The surface we are looking at belongs to a TIGR02301 family protein from Parvularcula. It is built mostly from helices, with nonpolar and aromatic side chains lying among arginines and glutamates. A 64-residue minibinder covers it, mainly with its first helix and the neighbouring loops.

The target's sequence is: MLALAALLLALQADPPPSTAPDAKAVFEERQEDLITLAGALGGLHRLNQLCPGYGRVSIFRDRMKEIIDGEKPPRDTREQMIANFNTGYRRMTRLHFTCSAQAEADFRSEALAAYSVSEKLSAPLLVR

The binder starts as: MINLDKLSPEEIAIFISFLIFTGRLLPIKKEEFEVLKKIFKKHGKDTSKIERYEKLQEEEEKKQ

Predicted complex (target, then binder):
Amino acid sequence: MLALAALLLALQADPPPSTAPDAKAVFEERQEDLITLAGALGGLHRLNQLCPGYGRVSIFRDRMKEIIDGEKPPRDTREQMIANFNTGYRRMTRLHFTCSAQAEADFRSEALAAYSVSEKLSAPLLVR
Amino acid sequence: MINLDKLSPEEIAIFISFLIFTGRLLPIKKEEFEVLKKIFKKHGKDTSKIERYEKLQEEEEKKQ
């Protein structure tokens, strides 16, 4: 049982080779945070489209692309980011048909979620 | 803390990418540095880190 469980943990993902447990954990947490960020950006993209006067229509979609280009995540992470962006977009499409007070409240909530995870992603800068 | 309620969607997007790009030493668009300084000044935050990054990025571009 313990030997089988250890083998299953070693196969749970096929990530880049790990040189140390801390390094692998940091890397995988960063990938999850990028995927979370992408979901929030998808919601913001839809809400930005829905509410006139918020500015350029593609602001958050363009940022999503720029983040992928800069981070150069592994293919699996990039695909999950794209999928989660679309999930966040579709969720806001289902929840909101007009630019209501609730749509504006959800914009603030998604913006705060994006900010929170972005601060987490900027940790190397903050440590320095 | 930056108060997102006082920022436009474009300012929010620029600020979010700033957090990510500076952690990876990635280039920031020249016009966005002025937006970032405005955001920080509006919140009473010191802009010296932004100015230092802008200067370093400008120097790196001159080498190329």

All the structures here are computed, so every effect on binding is a prediction rather than a measurement. Each mutant is made from, and compared with, the working design, meaning the best so far.

## Position 16

We begin with I16→Y in the first helix, and the predicted effect is strongly negative. The isoleucine only grazes target L37, A114 and S118, and with tyrosine the binder cannot be placed reliably. The ring may be too bulky here.

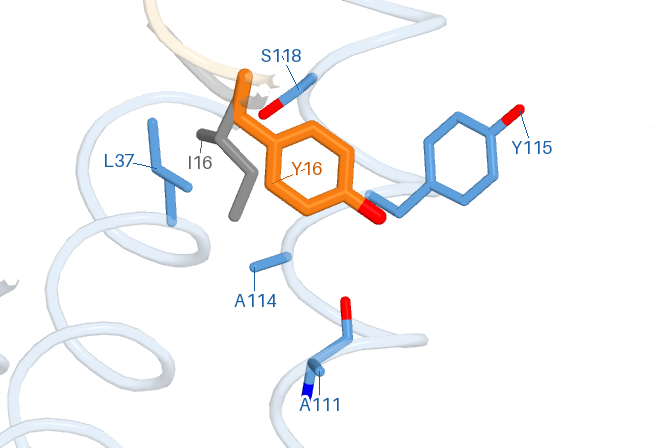
I16→Y is overlaid on the earlier pose, with the old side chain gray, the new one orange, and target residues including L37, A114 and S118 blue. Each close-up shows one of several predicted models, with close polar atoms joined by dashes; the description keeps to bonds found in a majority of the models.

## Position 19

L19→P, one turn along, is predicted to strengthen binding. Proline keeps leucine's contacts with target Y115 and S118 and adds E119. Binder I16 also settles against target F60, A111 and A114, while binder L4 leaves Y115, so the helix may be seated differently. P19 enters the working design.

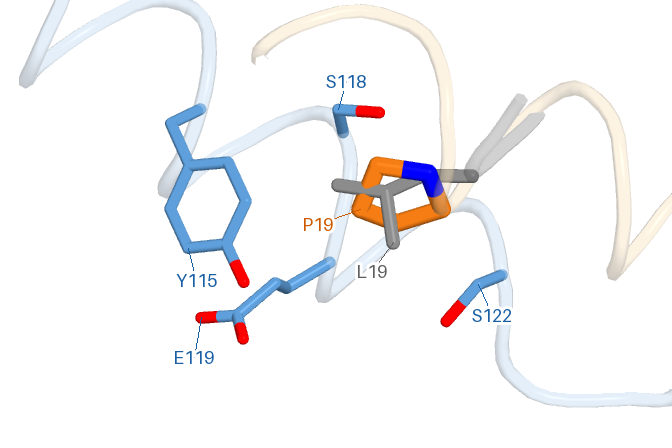
L19→P is shown with target Y115, S118 and E119.

## Positions 10 and 23

Together, E10→Y and G23→S leave predicted binding about the same. Tyrosine stays against target I59 but forfeits the salt bridge to R56, while serine meets target S122 more fully than glycine does. Gains and losses may cancel, and neither edit is kept.

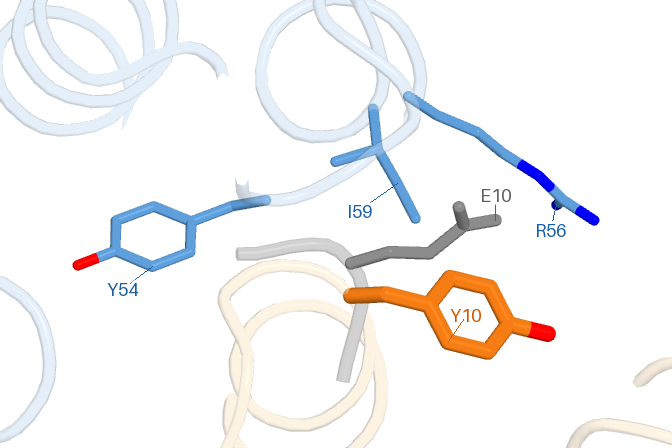
E10→Y appears with target Y54, R56 and I59.

## Position 21

With F21→Y, the predicted effect is neutral. This first-helix ring trades its packing against target E66 for a hydrogen bond to the same residue, apparently an even exchange. Phenylalanine stays.

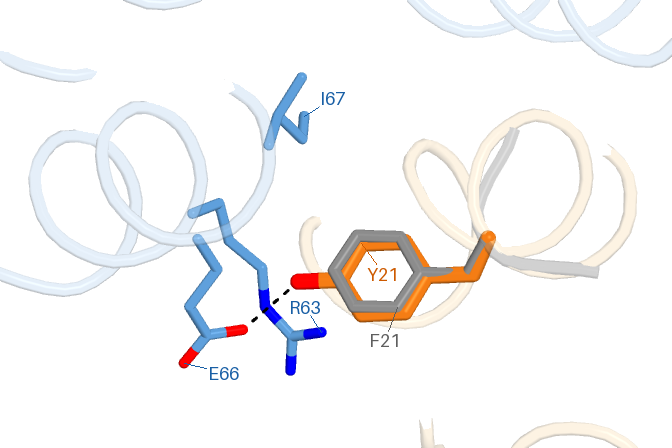
F21→Y is drawn with target R63, E66 and I67.

## Position 15

Next comes F15→Y, and the modelled interface improves. Either ring rests against target Y115, and binder L4 and P9 lose touch with target A111 and F107 respectively, so the contacts do not explain the gain. We carry Y15 forward.

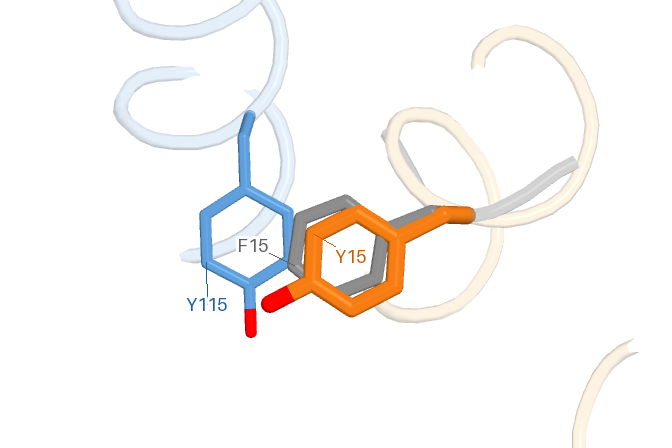
F15→Y is shown beside target Y115.

## Position 20

I20→T is predicted to weaken binding sharply. Isoleucine reaches from the first helix to target I67, S118 and L121. Threonine keeps L121, meets L37 and hydrogen-bonds to S118, but loses I67. A smaller, polar side chain probably suits this largely nonpolar patch poorly.

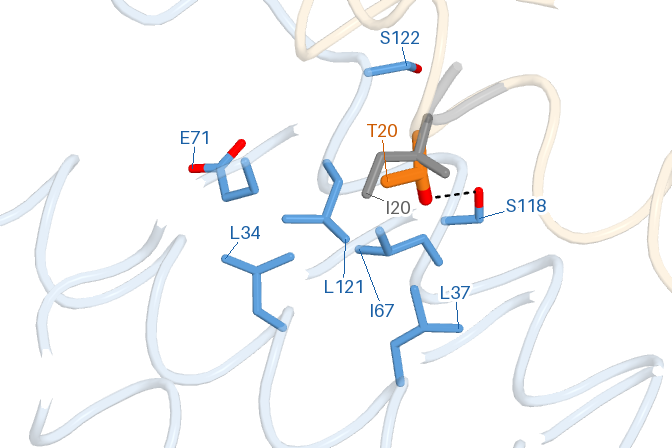
I20→T appears among target L37, I67, S118 and L121.

## Position 19

With P19→H, the modelled interface deteriorates badly. Histidine retains target Y115 but gives up S118 and E119, and binder I20 loses its backbone hydrogen bond to S118. This suggests that proline helps position the surrounding helix, and it stays.

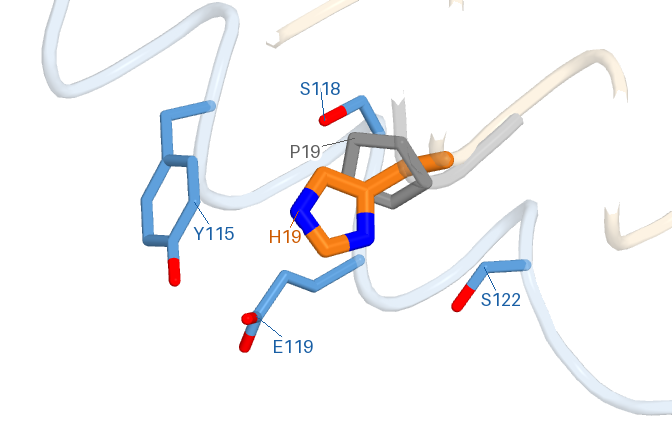
P19→H is drawn with target Y115, S118 and E119.

## Position 17

For S17→T, the predicted effect is positive. Serine simply lies against target R63 in the working design. Threonine also hydrogen-bonds to it and makes a backbone hydrogen bond with target S118. Its extra methyl group may help orient the hydroxyl. T17 is kept.

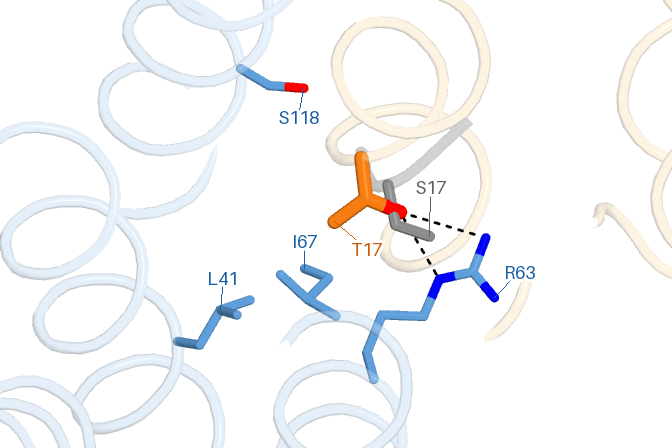
S17→T is shown with target R63, I67 and S118.

## Position 21

The mutant F21→L is predicted to weaken binding. Phenylalanine now lies against target R63 and I67, whereas leucine only brushes R63. It seems to lack the ring's reach and broad face.

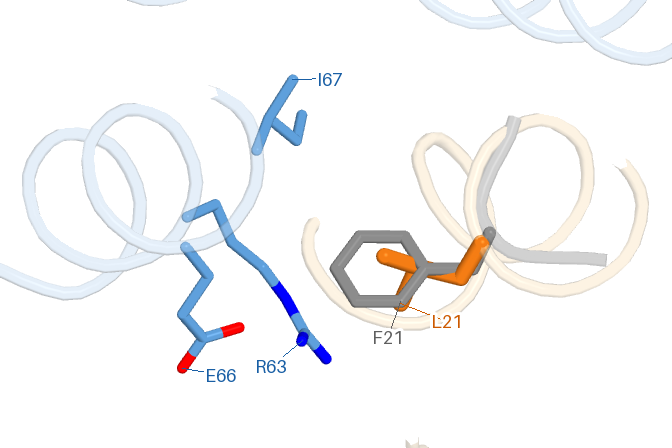
F21→L appears with target R63, E66 and I67.

## Position 60

E60→F, in the binder's third helix, makes little predicted difference. Neither side chain has a lasting contact with the target, which probably explains the indifference. The edit is dropped.

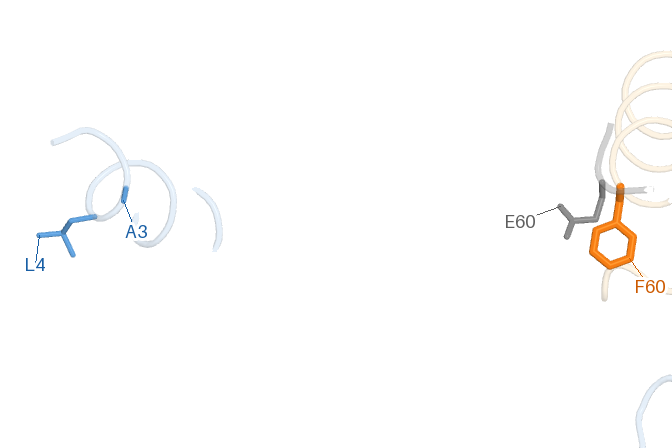
E60→F is drawn with target A3 and L4.

## Position 16

The predicted effect of I16→V is negative. Valine preserves the contacts with target A111, A114 and Y115, along with the backbone hydrogen bond to S118. Being a carbon smaller, it may fill the space less well. Taken with the tyrosine mutant, this suggests a narrow preference for size.

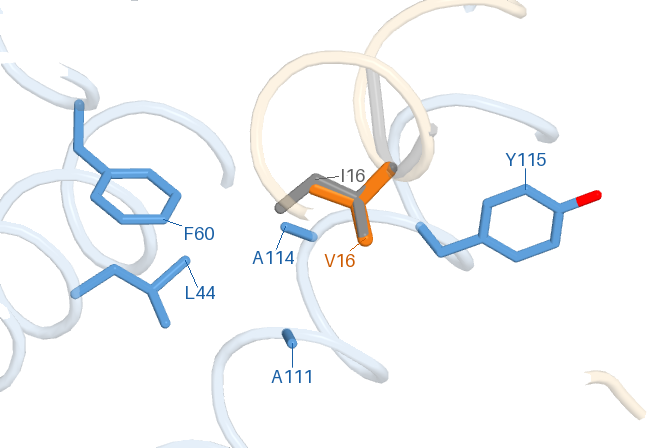
I16→V is shown with target A111, A114 and Y115.

## Positions 19 and 21

Combining P19→E with F21→Q leaves predicted binding roughly level, but the binder sits differently. Glutamate keeps only target Y115, and glutamine leaves target R63 and I67 to skim S118, L121 and S122. This says little about either edit in the previous pose, and neither is kept.

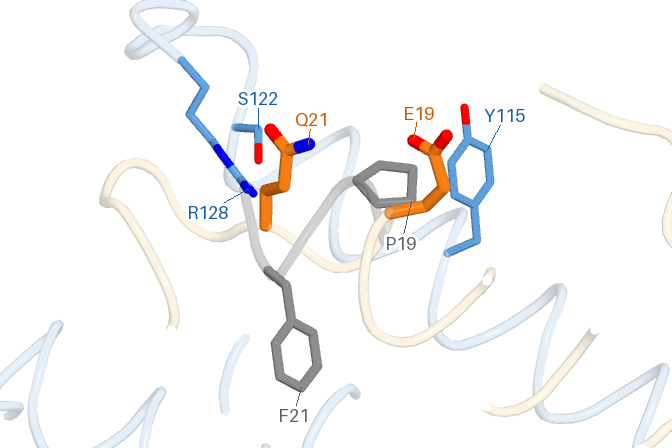
P19→E and F21→Q appear with target Y115, S122 and R128, with the old binder overlaid on the new pose.

## Position 25

With L25→V, in the loop after the first helix, the modelled interface deteriorates. Neither residue touches the target consistently, so direct contacts offer no explanation. Valine's branching near the backbone might alter the loop's shape.

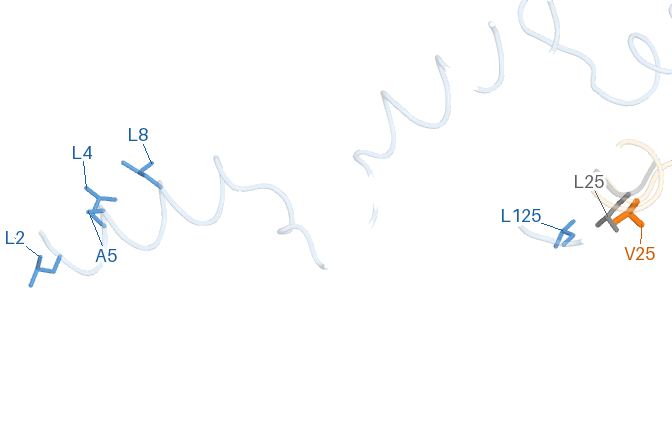
L25→V is drawn with target L4, L8 and L125.

## Positions 26 and 57

L26→Q and Q57→H together are predicted to weaken binding greatly. In the loop, glutamine keeps leucine's contact with target G70 and adds a hydrogen bond to E71. Position 57, in the third helix, has no stable partner either way. Meanwhile binder M1 loses target L112 and Y115. We cannot separate the edits, but the added hydrogen bond does not rescue the pair.

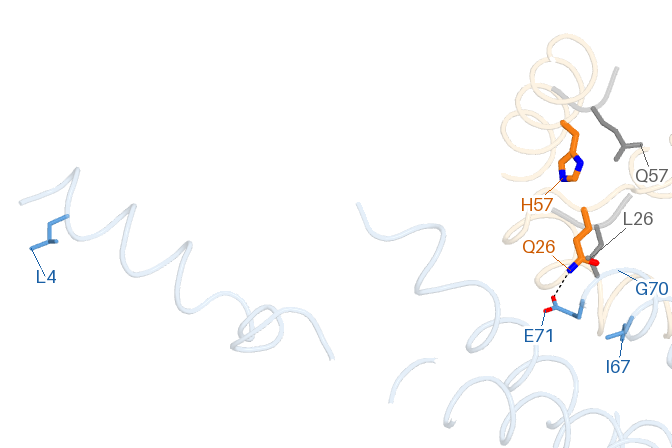
L26→Q and Q57→H are shown with target I67, G70 and E71.

## Position 19

P19→L restores the starting residue, with a strongly negative predicted effect. Leucine touches target Y115, S118 and E119 just as proline does, but contacts shift elsewhere, and binder M1 loses target L112 and Y115. Proline's advantage may therefore lie in backbone shape.

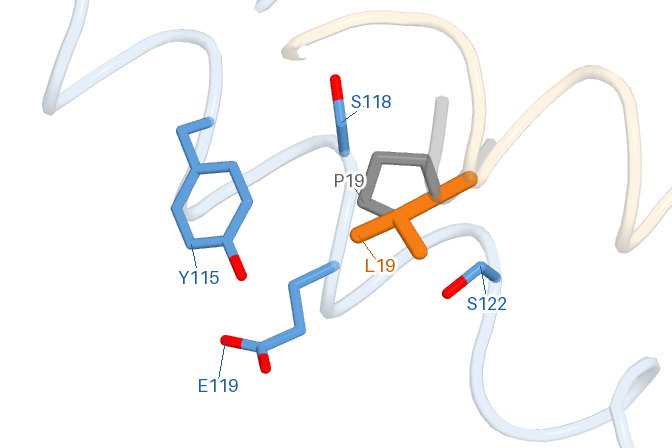
P19→L appears with target Y115, S118 and E119.

## Position 24

At the end of the first helix, R24→W is predicted to weaken binding. Arginine forms a salt bridge with target E71 but sits near the positive charge of target R30. Tryptophan removes both interactions, rests against E71 and hydrogen-bonds to the backbone of target L121. Its bulk, or the lack of a polar bond to E71, may outweigh the relief from repulsion.

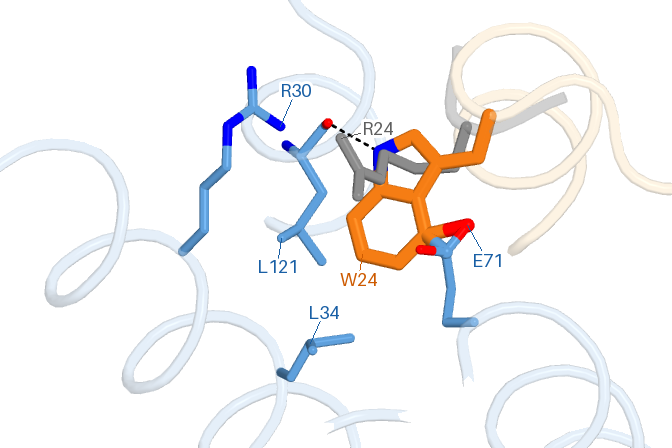
R24→W is drawn with target R30, E71 and L121.

## Positions 24 and 28

With R24→S and I28→L, the modelled interface improves. Serine gives up the salt bridge but hydrogen-bonds to both target R30 and E71, without arginine's repulsion. In the loop, leucine grazes target R63, where isoleucine has no regular contact. Serine's chemistry is a plausible reason, although neither edit is tested alone. Both join the working design.

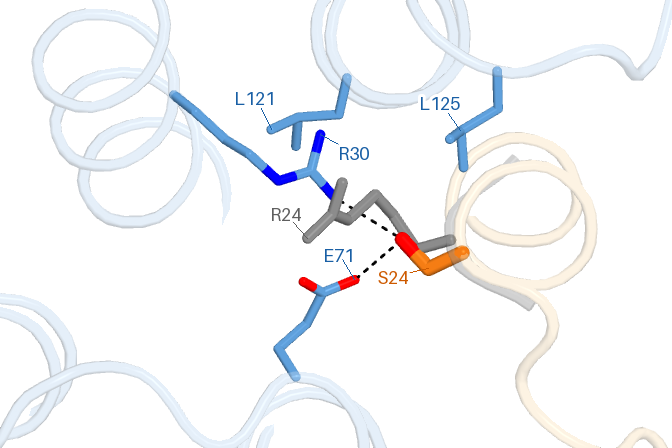
R24→S is shown with target R30 and E71.

## Positions 8 and 21

S8→T with F21→Y leaves predicted binding essentially unchanged. Loop position 8 holds no lasting contact before or after. Tyrosine keeps the ring's contacts with target R63 and I67 and adds a hydrogen bond to E66, again without evident benefit. Neither edit is adopted.

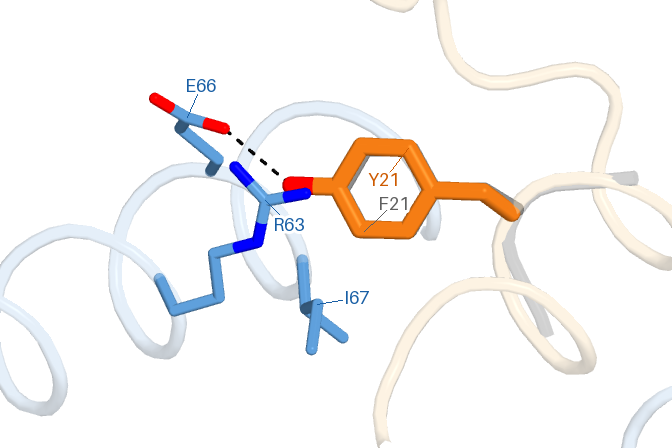
F21→Y appears with target R63, E66 and I67.

## What the predictions favor

The best design overall carries F15→Y, S17→T, L19→P, R24→S and I28→L, and its modelled interface is far better than the starting one.

Its sequence is: MINLDKLSPEEIAIYITFPIFTGSLLPLKKEEFEVLKKIFKKHGKDTSKIERYEKLQEEEEKKQ

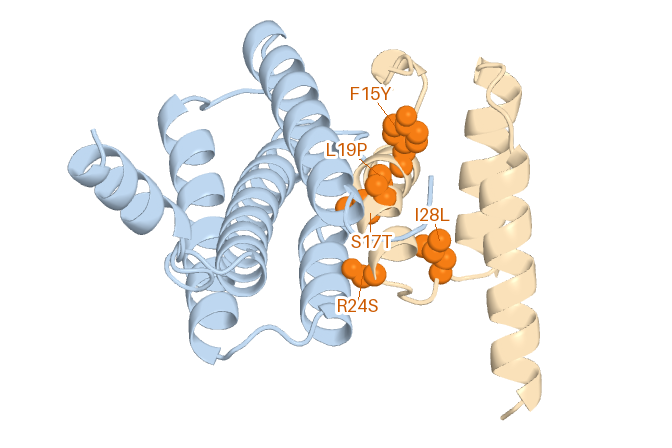
The final complex has the target in pale blue and the binder in pale orange, with side chains that differ from the start as orange spheres.

The predictions favor an interface carried by the binder's first helix, with closely fitted nonpolar side chains at its centre: I16 against target A111, A114 and Y115, and I20 against target L37, I67 and L121. Beside target Y115, they prefer tyrosine at binder position 15 and proline at 19. Facing target R63 and I67, they prefer threonine at 17 and an aromatic ring at 21, where phenylalanine and tyrosine do about equally well.

Between the opposite charges of target R30 and E71, they favor a small, neutral hydrogen-bonding residue, serine at 24, at least in company with leucine at 28. Salt bridges from binder D5, E10 and E32 to target R108, R56 and R63 complete the modelled interface, although no mutant isolates their value.

For this pose, the predictions argue against enlarging or shrinking I16, making position 20 smaller and polar, replacing P19, removing the ring at 21, or placing tryptophan at 24. The following loop deserves care too, since valine at 25 and the pairing of glutamine at 26 with histidine at 57 are both predicted to weaken binding.